# Mutating a minibinder against a TtsA-like glycoside hydrolase

The target is a TtsA-like glycoside hydrolase family 108 domain-containing protein from Marinobacter sp.: MIDEIITDVMKAEGWDSYTNDPADRGGPTKWGITQKKWSEHHGIEATEDDIKAITEVQARDFYEKKYVIAPRFNLLPYMIIPLVIDSGVNSGVRCASKWVQRAVGAKQDGWIGDKSIARAMESNHVSTFLRIVSYRCKLYGRLVARDAQLKAAQDAGFKLQARFASGWNNRVMRFLERLAGSIEK

The starting design is a 70-residue minibinder: QRLSPASRSVSSLIALLLSDDDVDPASGKSVEEFVAAFAESDRRASPDDRLDPEERDDLRDMARDKMERQ

Folding the sequences together gives this model.
């Protein structure tokens, strides 16, 4: 299960495609891992060649340590783990942690401690899952709406951030479809 | 006719958060400056589109993830 989610995330982030677009703030990137993220992970200044040399095994280890183990998402109820890991990669581990805490009525300090885990285990897992989907979808929808309001006031030729809506919407909806299938058994 | 500096900051933040890191945010601004600009923008947003306090905290955390790492 966790290996499958890491695979899905790595595919969504471009898999083994190497990019170094001068216009992008991320610089050298492979497996969706930027030079800065790799440097921080290892506590060194990674070179462009270091990024090009990242193997699949190393990338899986990076995602597991950063987005599963360090934020303690593997200790959550099994049903919500895939959604929470994806949310951490997509929106940040602190944001995803607060969505879990909000859904279960725990203190929203952004750290999945033992109290947060206990609250999550005691809560209805389907309800928790659906609340996290709702938080994620509502926020992104409001950001798109605000962008459209601002752009409509300024420039007939602008690009709306709605152009990304299919991508981020489909990404979260795949988890909802998987839940529906698992309930049907 | 033209977006205010605060509105351009909000637009840049939204682009950063919604596009998979393919947009360069306005350099030199802190997370707190972007959050403040967004809060100012809420005054002019439709009530249904305003961020509630928890969503404003989410925005801050997402921005930190995208912009700051220390």

The site combines hydrophobic target residues (Leu139, Tyr140, Leu143, Leu150) with positively charged ones (Arg94, Lys98, Arg102, Arg142, Arg146). The binder's first two helices lie against target Leu143 and Arg146, its third passes Cys95 and Trp99, and the loop after its first helix approaches target Asp24 and Arg25.

Every structure and binding effect described here is a computational prediction, not a measurement. Each variant is made from and compared with the current lead, the best design so far.

## Variant 1: Leu3

Is leucine 3 to alanine predicted to improve on the starting design?

Result: No, the two are roughly equal, and Leu3 stays. In the binder's opening loop, leucine rests against target Leu150 and Gln154. Alanine reaches only Gln154, so this residue's contact with Leu150 appears dispensable.

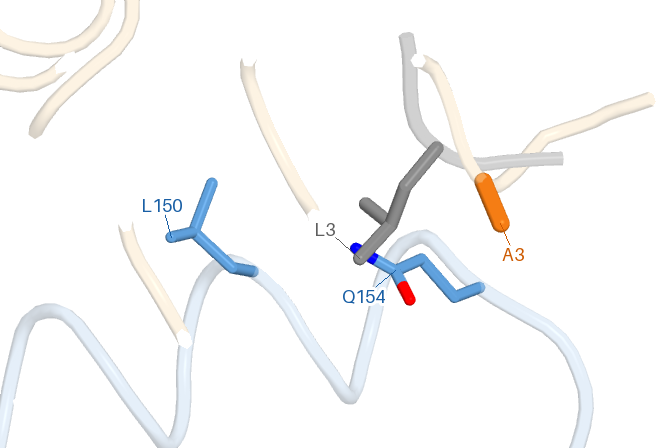
Leucine 3 to alanine beside target Leu150 and Gln154, with the old side chain gray, the new one orange and target residues blue. These views use one predicted model apiece and draw its polar contacts as dashes; the discussion ignores those that don't recur across predictions.

## Variant 2: Glu54 and Leu59

Could glutamate 54 to proline, with leucine 59 to lysine, cost the binder some grip?

Result: Yes, the predicted grip loosens greatly, and both are discarded. Glu54 forms a salt bridge with target Arg102 and a hydrogen bond with Gln108, while Leu59 grazes target Leu143. The variant cannot be placed reliably. Proline removes the charge and may distort helix 3, though either mutation could be responsible.

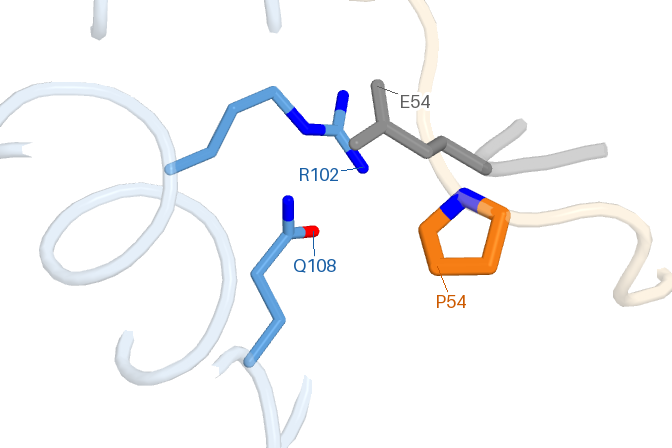
Glutamate 54 to proline, with target Arg102 and Gln108.

## Variant 3: Asp22 and Asp42

Would aspartate 22 to asparagine, with aspartate 42 to leucine, be worth keeping?

Result: No, modelled binding declines sharply. Binder position 22 has little contact before or after. In helix 2, Asp42's salt bridge to target Arg146 gives way to leucine lying against Arg142. The binder shifts, and its Val10 and Ile14 lose contacts. The missing charge pair is a plausible cause, but is not tested alone.

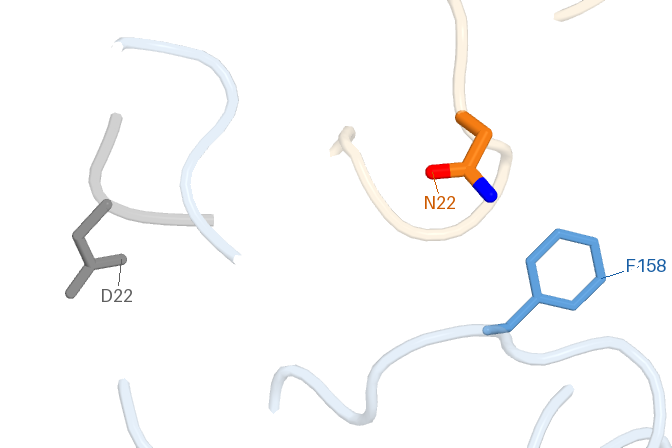
Aspartate 22 to asparagine, with target Phe158 and the old binder laid onto the new pose.

## Variant 4: Leu3

What would you expect from leucine 3 to tyrosine?

Result: Expect weaker binding, so the lead stands. Tyrosine leaves target Leu150 and Gln154 for Lys11, the pose changes, and binder Leu51 loses target Leu139. Since alanine is tolerated here, the ring's bulk may be the difficulty.

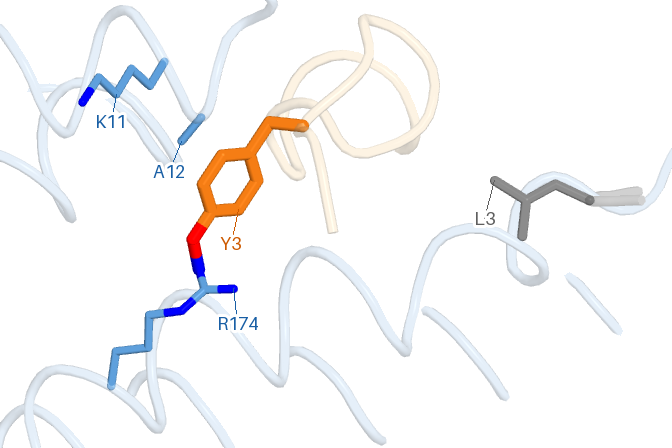
Leucine 3 to tyrosine, with target Lys11, Ala12 and Arg174 and the old binder laid onto the new pose.

## Variant 5: Leu18

What is the expected binding outcome of leucine 18 to tyrosine?

Result: Probably diminished binding, and Leu18 stays. This helix 1 leucine sits against target Tyr140 and Leu143. Tyrosine keeps both and adds Trp168, so the contacts alone do not explain the decline. Its larger ring or polar hydroxyl may fit this hydrophobic patch poorly.

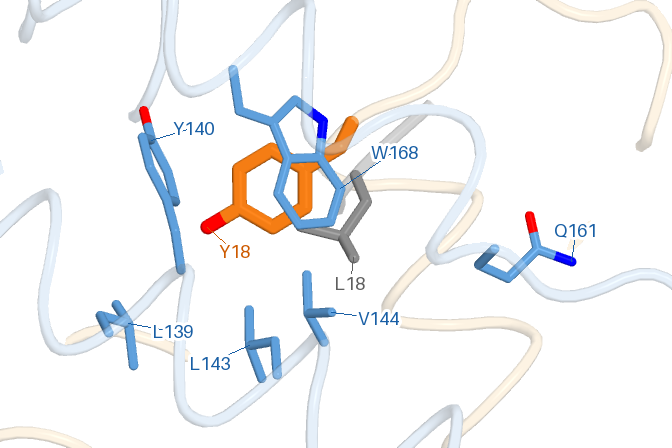
Leucine 18 to tyrosine among target residues including Tyr140, Leu143 and Trp168.

## Variant 6: Glu55

Is glutamate 55 to arginine predicted to improve on the current lead?

Result: No, it is a large step backward and is dropped. From helix 3, Glu55 touches target Leu139 and forms a salt bridge with Arg142. With arginine, no dependable pose emerges, plausibly because attraction becomes repulsion.

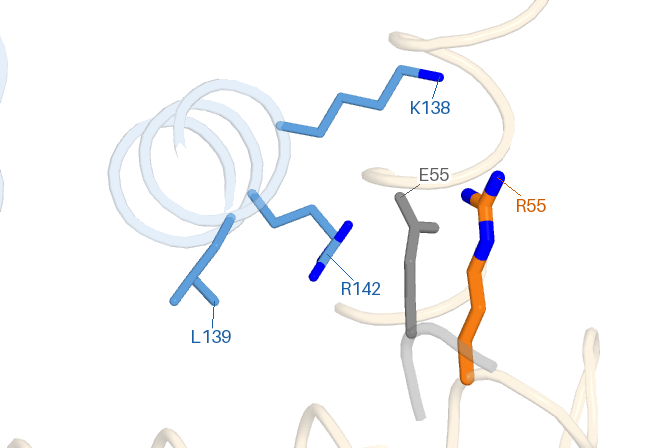
Glutamate 55 to arginine, with target Lys138, Leu139 and Arg142.

## Variant 7: Ala15 and Ser19

Could alanine 15 to arginine, with serine 19 to glycine, loosen the binder's grip?

Result: No, the computed grip stays about the same, and neither is adopted. In helix 1, Arg15 leans on target Gln161, which alanine only brushes, while Gly19 largely gives up serine's contact with target Phe164. Binder Leu18 gains packing and a backbone hydrogen bond with target Trp168. Gains and losses may cancel.

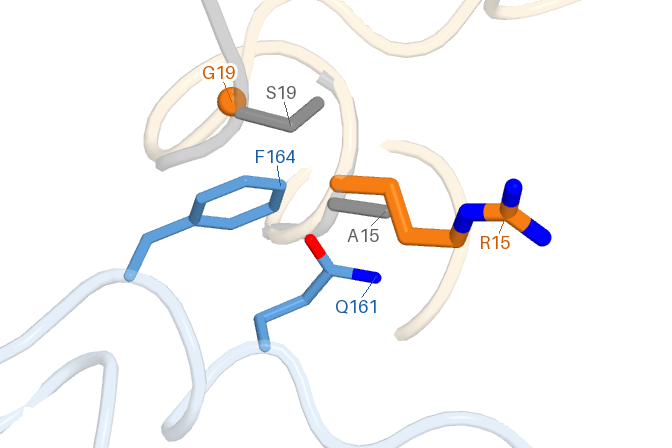
Alanine 15 to arginine and serine 19 to glycine, with target Gln161 and Phe164.

## Variant 8: Glu54 and Leu59

Would glutamate 54 to tyrosine, with leucine 59 to aspartate, be worth adopting?

Result: No, predicted binding falls steeply, and the binder's placement becomes uncertain. Tyrosine cannot replace the salt bridge to target Arg102, and aspartate puts a charge near target Leu143. As in variant 2, an acid is lost at 54 and a hydrophobic side chain at 59, so their effects cannot be separated.

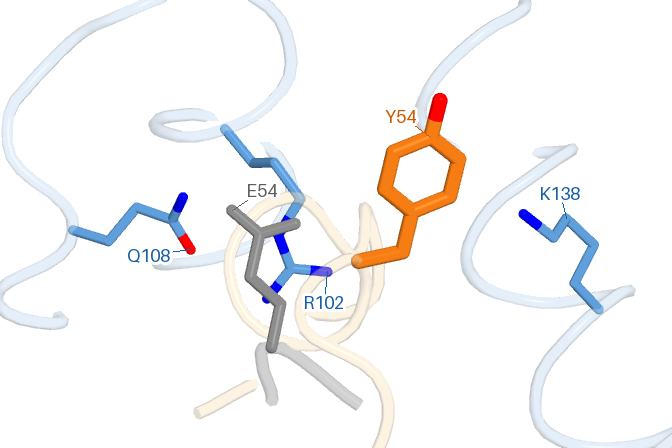
Glutamate 54 to tyrosine, laid onto the earlier design's pose, with target Arg102, Gln108 and Lys138.

## Variant 9: Glu55 and Met62

What would you expect from glutamate 55 to valine together with methionine 62 to valine?

Result: Expect much weaker binding; neither is kept. Glu55 pairs with target Arg142, and Met62 reaches target Ser91, Cys95 and Tyr140. The variant finds no convincing pose. Valine is short, uncharged and less suited to helices, which could matter at either position.

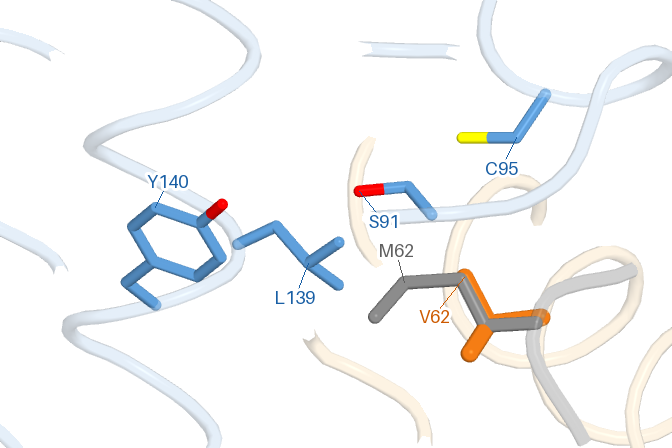
Methionine 62 to valine, with target Ser91, Cys95, Leu139 and Tyr140.

## Variant 10: Asp21

What is the expected binding outcome of aspartate 21 to glutamate?

Result: Probably improved binding, and this becomes the current lead. In the loop after helix 1, Asp21 skims target Asp24, another acid. The longer glutamate forms a salt bridge with target Arg163, which may explain the gain. Elsewhere, binder Lys66 gains a hydrogen bond to the backbone of target Asn90, and binder Ile14 loses target Gln161.

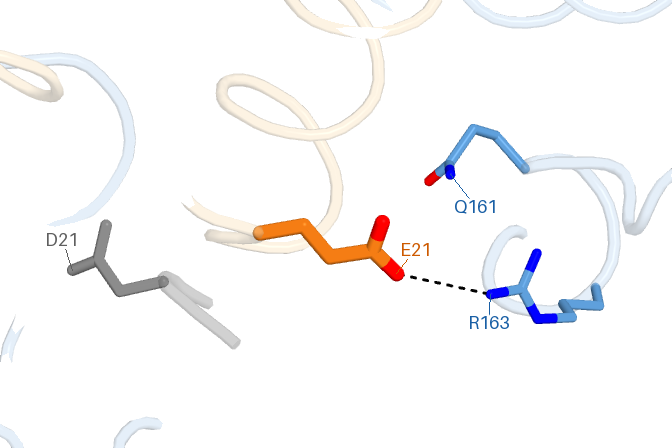
Aspartate 21 to glutamate, with target Gln161 and Arg163 and the old binder laid onto the new pose.

## Variant 11: Asp58

Is aspartate 58 to tyrosine predicted to be an improvement?

Result: No, it is a major setback, and Asp58 stays. This helix 3 aspartate nestles against target Cys95, hydrogen-bonds to Trp99 and forms a salt bridge with Arg102. Tyrosine yields no trustworthy pose, suggesting that a bulky neutral ring cannot replace the compact acid.

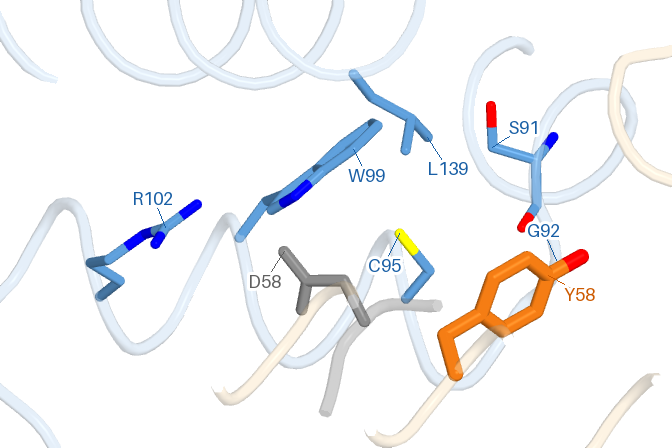
Aspartate 58 to tyrosine among target residues including Cys95, Trp99 and Arg102.

## Variant 12: Asp57

Could aspartate 57 to asparagine cost the binder some grip?

Result: Yes, the modelled grip loosens severely, and the lead is unchanged. Asp57, in helix 3, scarcely reaches target Lys98, and asparagine holds no consistent contact. The contacts do not explain so large a loss, though longer-range attraction to this positive surface may contribute.

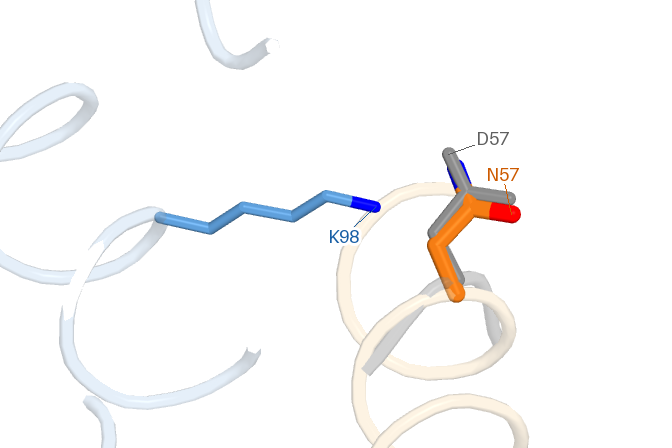
Aspartate 57 to asparagine, with target Lys98.

## Variant 13: Val23

Would valine 23 to tryptophan be worth keeping?

Result: No, computed binding declines greatly. This loop valine grazes target Arg25, and tryptophan finds no lasting partner. The binder moves, taking its Leu3 off target Gln154 and Phe158 and its Val10 off Leu150. The large ring may disturb the loop.

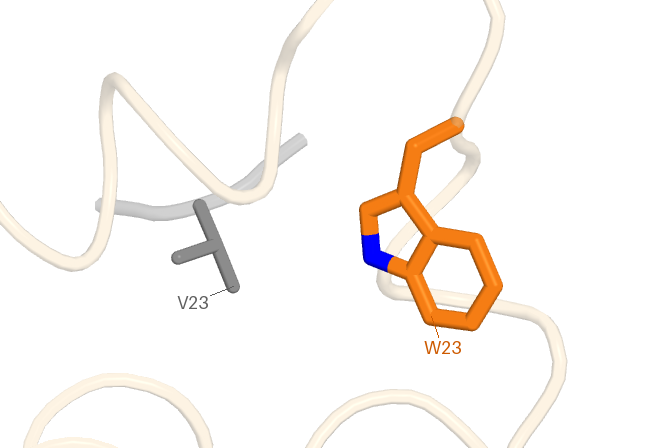
Valine 23 to tryptophan, with the old binder laid onto the new pose and no target residue close enough to draw.

## Variant 14: Ala15 and Asp22

What would you expect from alanine 15 to arginine together with aspartate 22 to proline?

Result: Expect stronger binding; both join Glu21 in the current lead. Beforehand, binder Asp22 hydrogen-bonds to the backbone of target Arg25 and Gly26 but sits near the like-charged Asp24. Proline instead lies against target Ala23, Asp24 and Arg25, while binder Arg15 meets target Gln161. Binder Arg50 gains a backbone hydrogen bond to target Arg142, and Glu21 loses its salt bridge.

Proline may relieve repulsion and stiffen the loop. However, Arg15 is never tested alone, even in variant 7, so the credit belongs to the pair.

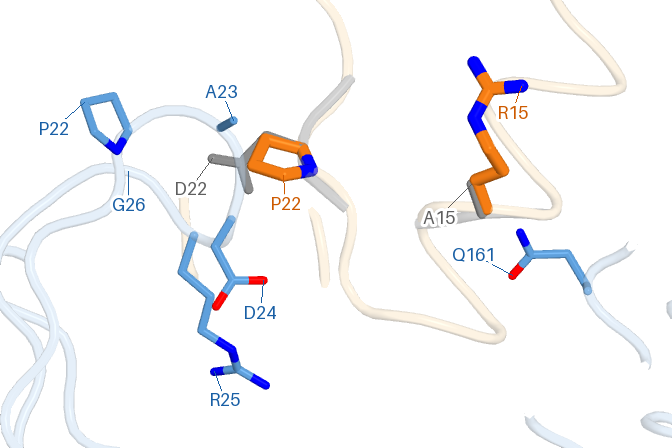
Aspartate 22 to proline and alanine 15 to arginine, with target Pro22 through Gly26 and Gln161.

## Variant 15: Arg2

What is the expected binding outcome of arginine 2 to glutamine?

Result: Probably unchanged binding, so Arg2 stays. Near the binder's tip, a glancing contact with target Asp155 becomes one with Gln154. Binder Asp49 also loses its hydrogen bond to target Gln149, apparently at little cost.

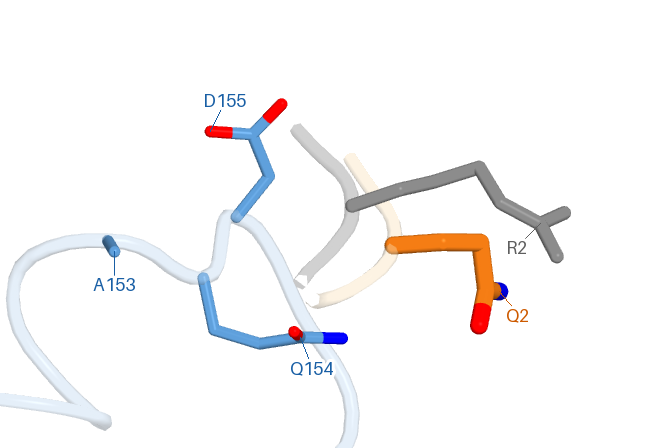
Arginine 2 to glutamine, with target Ala153, Gln154 and Asp155.

## Variant 16: Leu17

Is leucine 17 to proline predicted to improve on the current lead?

Result: No, it is far worse and is discarded. Leu17 rests on target Leu143, whereas proline meets Leu150 and Phe158 in a shifted pose. New contacts form, but binder Leu3, Val10 and Ile14 lose old ones. Proline lacks a backbone amide hydrogen and probably disrupts helix 1.

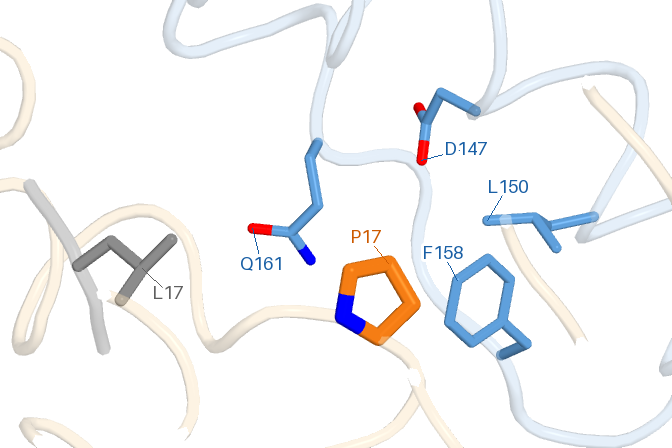
Leucine 17 to proline, with target Asp147, Leu150, Phe158 and Gln161 and the old binder laid onto the new pose.

## Variant 17: Ser11

Could serine 11 to leucine weaken the binder's grip?

Result: No, the predicted grip is much as before, and Ser11 stays. From helix 1, leucine settles against target Leu150, which serine only skims. Other gains include a salt bridge from binder Arg15 to target Asp147, but binder Ser19 and Pro22 lose target Phe164 and Asp24, respectively. The changes seem to offset each other.

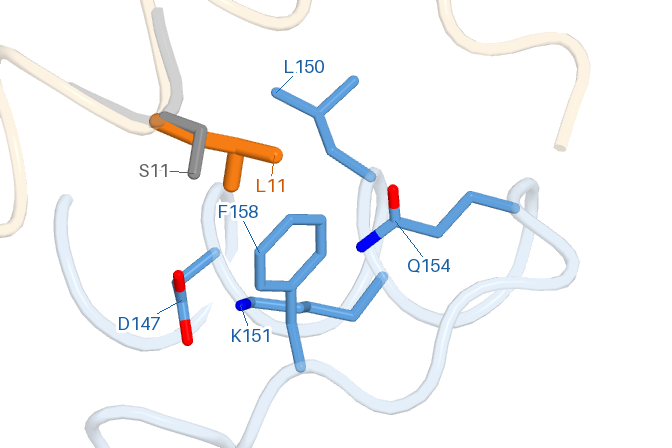
Serine 11 to leucine among target residues including Asp147, Leu150 and Phe158.

## The final lead

The best design is variant 14: QRLSPASRSVSSLIRLLLSDEPVDPASGKSVEEFVAAFAESDRRASPDDRLDPEERDDLRDMARDKMERQ

It carries alanine 15 to arginine, aspartate 21 to glutamate and aspartate 22 to proline. It is predicted to bind far better than the starting design, and its interface is modelled with confidence.

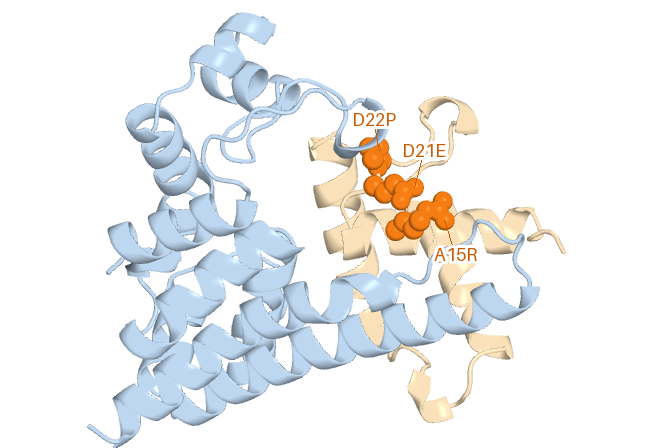
The final complex, with the target pale blue, the binder pale orange and side chains that differ from the start as orange spheres.

## What this target wants from a binder

The predictions favor acids facing the target's positive residues: binder Glu54 and Asp58 at Arg102, Glu55 at Arg142, Asp42 at Arg146, Asp61 at Arg94 and Lys98, and Asp57 near Lys98. Single mutations support Glu55, Asp57 and Asp58. Asp42 and Glu54 change only alongside other residues, and Asp61 is untested.

The favored design also covers target Leu143 with hydrophobic Ile14, Leu17, Leu18 and Phe38, and places Val10 on target Leu150 and Met62 on target Cys95. In the binder's loop, the predictions prefer glutamate at 21, and proline at 22 together with arginine at 15 in the preceding helix. Binder positions 2, 3 and 11 tolerate glutamine, alanine and leucine, respectively, without benefit.

The predictions argue against neutralizing or reversing the tested acids of helix 3, putting proline within a helix, and placing large aromatic side chains at binder positions 3, 18, 23 or 58.